Designing a Minibinder for a Phage gp6-like Connector Protein

A phenylalanine sat on a loop of the target, close to an arginine, offering a greasy ring beside a positive charge. It belonged to the phage gp6-like head-tail connector protein from Hydrogenobacter, possibly represented here by just one domain, and the binder facing it was a 93-residue helical miniprotein. All the structures and binding effects that follow were computed by a prediction model, and none was measured in a laboratory.

Target sequence: MISVEEVKEFLKNADIPDAEVQKAISLAYGRFVRLTNIAPDESNPQHRQALIILAVLELASFINLYYRQNNAEFIRTKELTAEVERLLNLTPKGAVIWQTI

Starting binder: SNEAIIQEQIEEIVDDFKELIQDVMEEFADDPDSEIFDQLVNVLEKVMEVQDDPEKIIEIMKIAAKILKKSGLEEAFEQMKNLLEQLKELLKQ

Backbone model:
Amino acid sequence: MISVEEVKEFLKNADIPDAEVQKAISLAYGRFVRLTNIAPDESNPQHRQALIILAVLELASFINLYYRQNNAEFIRTKELTAEVERLLNLTPKGAVIWQTI
Amino acid sequence: SNEAIIQEQIEEIVDDFKELIQDVMEEFADDPDSEIFDQLVNVLEKVMEVQDDPEKIIEIMKIAAKILKKSGLEEAFEQMKNLLEQLKELLKQ
């Protein structure tokens, strides 16, 4: 199982309770299965990295909601989603066609 | 089951909605006076409060669509309309 410490290392300067990170990890495992229809192989570095990023994505809304107050970097969810898709060989579903303003 | 499949599709649409909102917020994150950013913060807060209720999520998505259209963010608006239509179709089943 990926650890709270592995997720927090990704989240520079974010002060998130361990309990919230653990919940995000649990949701990340559920999302991994939904995306791939297989159980994560925790000895596979690509699966481990994808799980970490999925946990970060579960926390992103909370972090970004208070971005200006938390002195933390804004979580770039489009980039992270694309990275998960690359790591897991997923077809981008209706890829976010959002362009910069 | 069919119910489980529909629920997974709803969760996926909600995830895509939150991602779209945050992508827009990112473009204005460096402007401390951005009204669009502040409006989308409110949208994100609302969806996090009610994300287990698809009918309430539809109402929040309509609010987001109005913000995007009024702001001239046409591609984001079209993406929001697509997500709205998908969710409405799922709830007919």

At the start, the binder's first helix ran past target R31, R34 and K93 and on toward that phenylalanine, F74. A binder loop met target R68, and the second helix lay against target S61, F62 and L65. Each variant was built on the best design so far, the incumbent, and compared with it.

The first mutation was E8N, in the binder's first helix, where the glutamate rested against target R34. The variant was expected to be a stronger binder and became the incumbent. Asparagine kept the same contact, so the interface offered no clear explanation, although the glutamate had formed no salt bridge that could be missed.

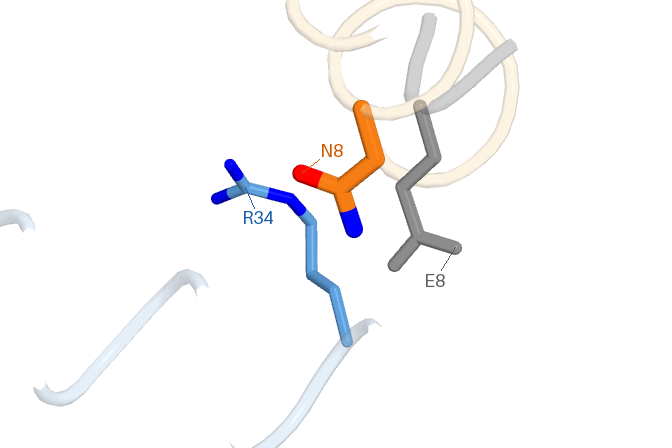
E8N beside target R34, with the old side chain in gray, the new one in orange and the target in blue. Dashes in these pictures mark polar contacts in a single prediction; the description keeps to bonds found in a majority of the models.

In the second helix, V41E replaced a valine that only grazed target L65. Predicted binding was reduced. Glutamate made fuller contact with L65, while binder F37 lost touch with target Y67. Putting a charge against a leucine probably cost more than the extra contact returned.

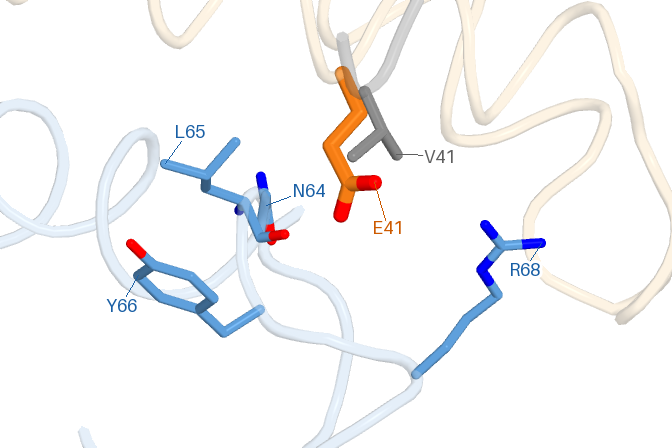
V41E with target N64, L65, Y66 and R68.

E26Q, P32G and F37A came together. Binder E26 lay against target F74 and formed a salt bridge with R76, the backbone of loop residue P32 hydrogen-bonded to R68, and F37 nestled against Y67, R68 and F74. The predicted effect was negative. Glutamine kept its neighbors but lost the salt bridge, glycine kept the backbone bond, and alanine scarcely reached Y67 and R68. Binder M25 picked up Y67. Losing the aromatic ring was a plausible cause, but no mutation could be blamed individually.

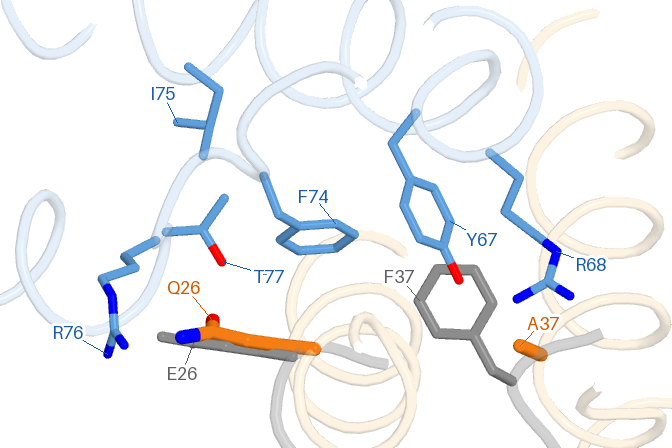
E26Q and F37A near target Y67, R68, F74 and R76.

E26Y changed that glutamate alone. Besides touching target F74 and pairing with R76, it had been sitting near the like charge of E79. The mutation was predicted to boost binding and was carried forward. Tyrosine still lay against F74 and R76, giving up the salt bridge but also escaping the repulsion. A neutral side chain with a broad surface may have suited this mix of ring and charges.

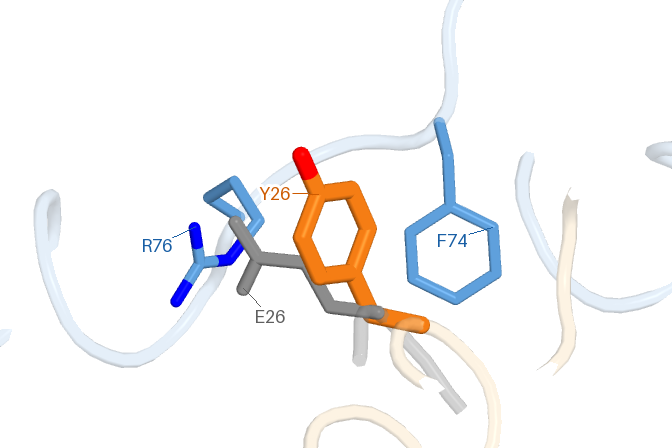
E26Y against target F74 and R76.

Next, L44M altered a second-helix leucine seated on target S61 and L65. This variant was expected to be a weaker binder. Methionine reached the same residues and binder V41 gained contact with L65, but binder Q22 lost its packing and side-chain hydrogen bond with S61, and E19 slipped off target T77. The longer side chain seemed to disturb its neighbors.

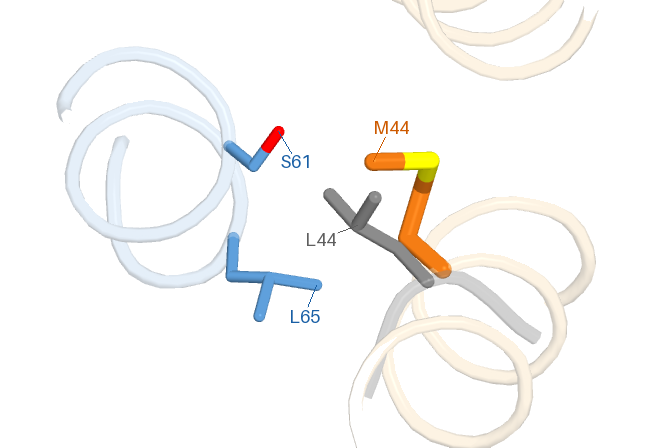
L44M facing target S61 and L65.

Back in the first helix, D15L removed an aspartate that formed salt bridges with target R31 and R34 while lying close to E58. Predicted binding was improved, and the incumbent now carried N8, L15 and Y26. Leucine leaned on R31, and binder E12 took up a salt bridge with R34. Perhaps a longer side chain fitted the arginine's hydrocarbon stem better, while a neighbor took over the charge pairing.

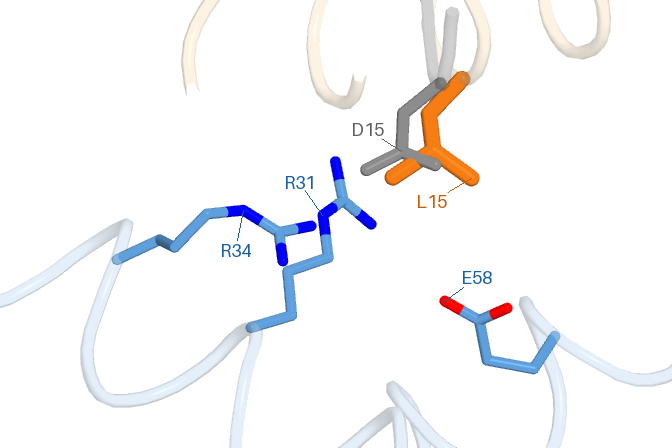
D15L among target R31, R34 and E58.

E12D shortened that neighbor, which by then bridged to target R31, R34 and K93. It was predicted to diminish binding. Aspartate held the arginines but not K93. Binder D16 gained a salt bridge to R31, while E11 lost its own to R34. Shorter reach may have mattered in this setting, although several surrounding contacts shifted too.

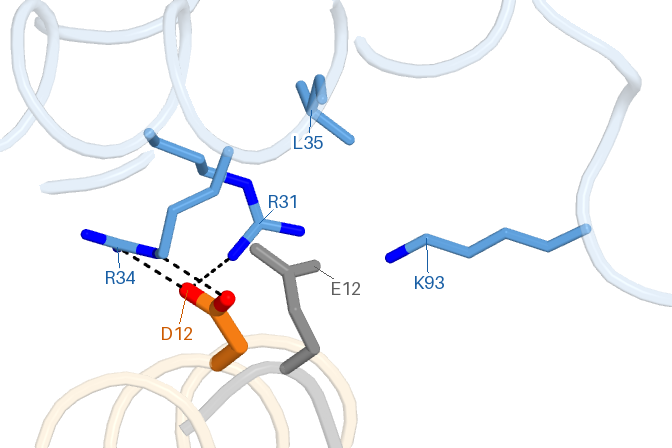
E12D with target R31, R34, L35 and K93.

D23N neutralized a first-helix aspartate that lay against target K78. Predicted binding was essentially unchanged, so the incumbent stayed. Asparagine made the same contact, suggesting that the charge had contributed little.

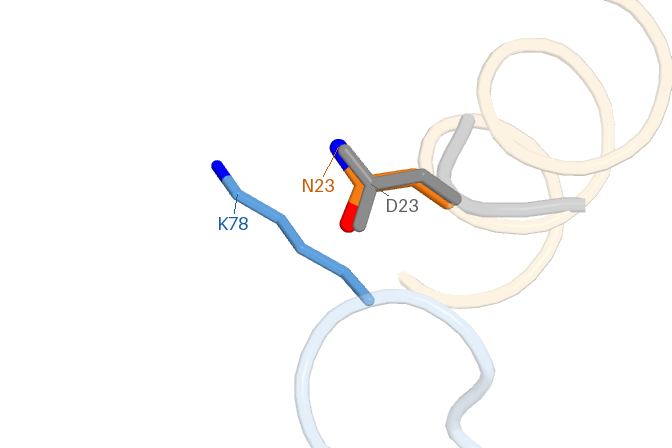
D23N beside target K78.

Q22N trimmed a glutamine in the middle of the interface, which touched target S61 and hydrogen-bonded to its backbone, its side chain and N64. The predicted effect was neutral, and the mutation was not kept. Asparagine retained the side-chain bonds, lost the backbone bond and rested on T77, while binder V41 met L65. Gains and losses may have balanced here.

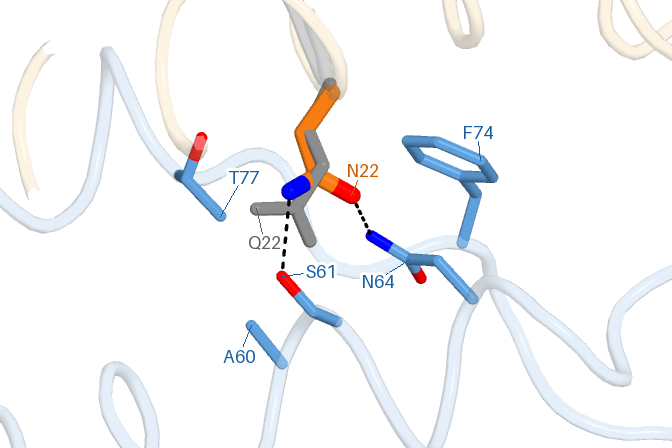
Q22N among target A60, S61, N64, F74 and T77.

With V24G, the change fell on a first-helix valine that had no lasting contact with the target. Predicted binding stayed about level, and the incumbent remained. Glycine made no steady contact either, which probably explained the indifference, although binder F37 drifted from target F74.

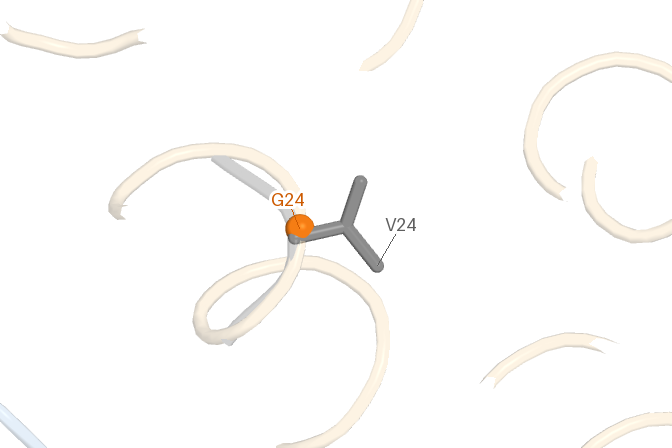
V24G, with no target residue close enough to be drawn.

L44E returned to the leucine seated on target S61 and L65. The predicted effect was strongly negative. Glutamate hydrogen-bonded to S61 but gave up the leucine's packing, and binder Q22 shifted toward A60, losing its bonds to N64 and the S61 backbone. A charge in this largely nonpolar spot was probably expensive, and, as with methionine, the disruption spread to Q22.

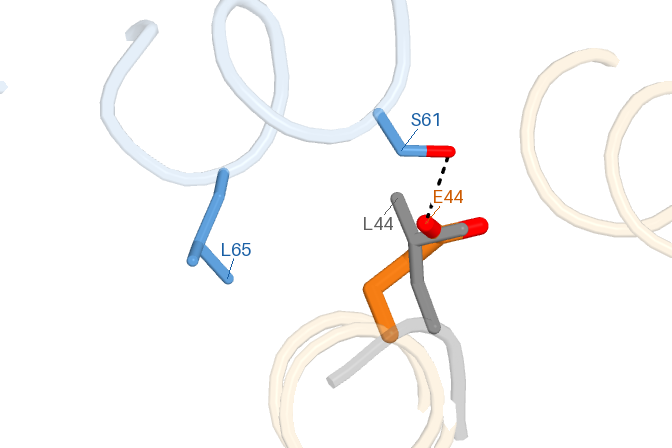
L44E facing target S61 and L65.

Another variant combined E12D, Q22N and D31M. Binder E12 paired with target R31, R34 and K93, Q22 bonded to S61 and N64, and loop residue D31 offered its backbone to R68. Predicted binding was reduced. D12 kept only R34, N22 again lost the backbone bond, and M31 preserved the link to R68. New hydrogen bonds from binder Y26 and F28 came with lost contacts at E11 and E19. The result echoed E12D alone, though the share of each mutation was unknown.

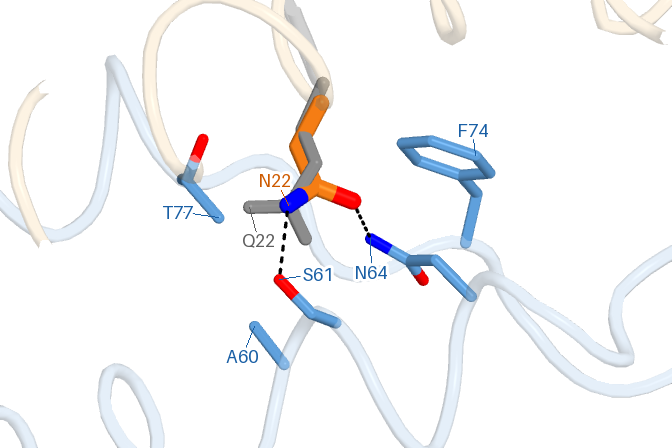
Q22N, one of this variant's mutations, near target S61, N64 and T77.

L15E put an acid back where the binder's leucine leaned on target R31. Predicted binding showed no real change, and leucine stayed. Glutamate kept that contact despite lying near the like charge of E58, and binder E12 gained contact with target L35. Charge repulsion alone was therefore unlikely to explain leucine's advantage over aspartate; side-chain length fitted both results better.

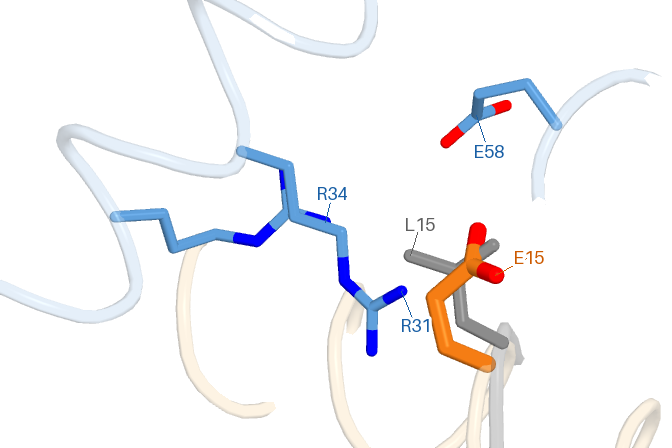
L15E among target R31, R34 and E58.

Then came E12Q, L15A and D23E, changing the binder's partner for target R31, R34 and K93, the leucine on R31, and the aspartate on K78. This variant was expected to be a much weaker binder. Q12 made no salt bridges, and both it and A15 only brushed the target. E23 gained a salt bridge to R76 and a hydrogen bond to the K78 backbone. Losing charge pairing and packing together around R31 probably outweighed those gains, though none of these mutations was tested alone.

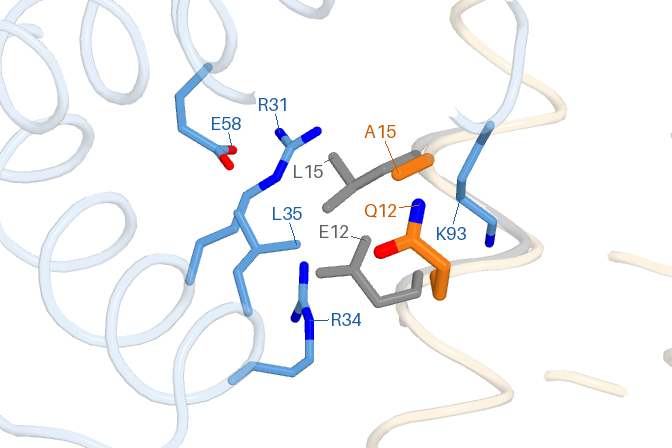
E12Q and L15A near target R31, R34, L35, E58 and K93.

E11H, E12D and Y26Q were also tried together. Binder E11 had paired with target R34, E12 with R31, R34 and K93, and Y26 had lain against F74 and R76. The combination was predicted to boost binding, and it became the incumbent. Histidine touched and hydrogen-bonded to target E58, which L15 now reached as well. D12 held the arginines, D16 added a bridge to R31, and Q26 kept the tyrosine's neighbors, while Q22 lost its bond to the S61 side chain. Because E12D alone had been unfavorable, the new hold on E58 was a tempting explanation, but no variant isolated it.

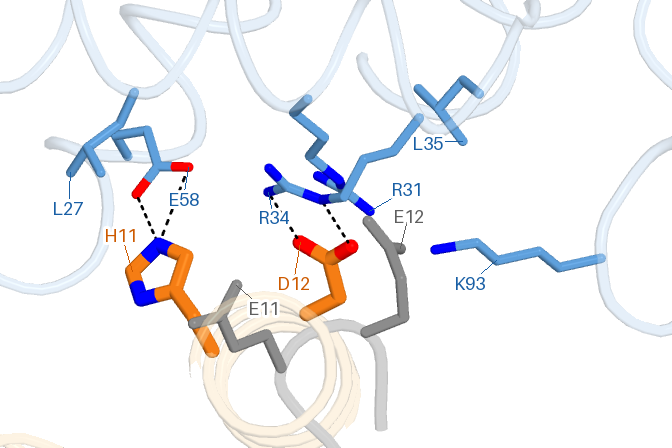
E11H and E12D with target R31, R34, E58 and K93.

On this new background, Q22N again replaced the glutamine, which touched target S61 and bonded to its backbone and to N64. Here the predicted effect was negative. Asparagine bonded to the S61 and N64 side chains and touched T77, but lost the backbone bond, and binder D16 lost its bridge to R31. The local exchange resembled the earlier neutral one, so the surrounding residues apparently set its cost.

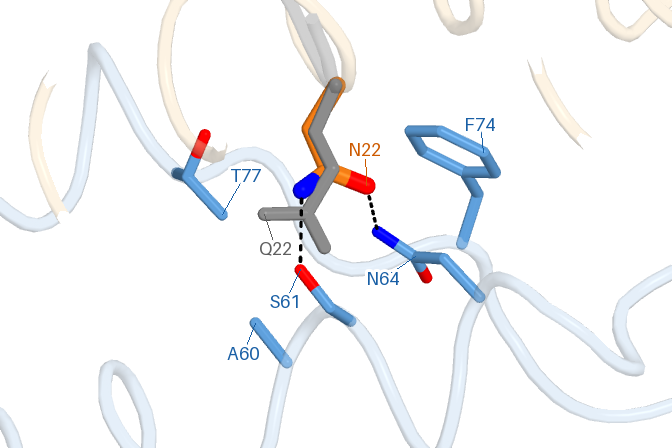
Q22N on the new background, near target S61, N64 and T77.

The best design overall carried E8N, E11H, E12D, D15L and E26Q. It was expected to be a much stronger binder than the starting design, and its interface was modelled with confidence.

Final binder: SNEAIIQNQIHDIVLDFKELIQDVMQEFADDPDSEIFDQLVNVLEKVMEVQDDPEKIIEIMKIAAKILKKSGLEEAFEQMKNLLEQLKELLKQ

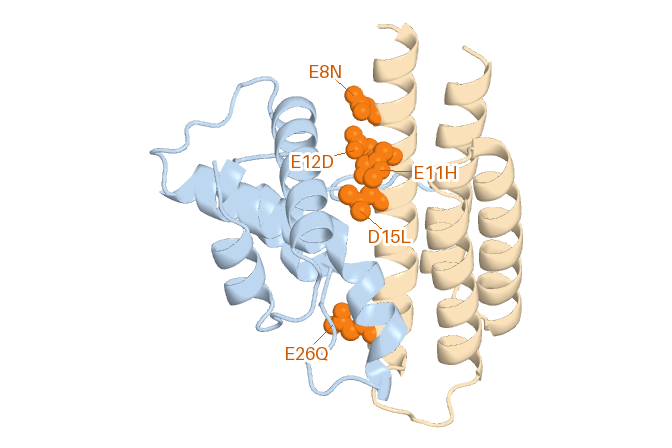
The final complex, with the target in pale blue, the binder in pale orange and the side chains changed from the start as orange spheres.

So what did this target want? At its basic patch of R31, R34 and K93, the predictions favored acids at binder positions 12 and 16, with the preferred length at 12 depending on its neighbors. Beside them, they favored asparagine at 8, a side chain such as leucine long enough to lie along R31 at 15 and, as part of a combination, histidine at 11 facing target E58.

In the center, they favored leucine at binder position 44 on target S61 and L65, with glutamine at 22 reaching the S61 backbone and N64. Around target F74, the best design used a neutral residue at 26 and phenylalanine at 37, while the binder's loop backbone and D38 held R68. Positions 23 and 24 tolerated the single changes tried. The predictions argued against acids at 41 or 44 beside target L65, against methionine at 44, and against combinations that shrank 15 or 37 to alanine.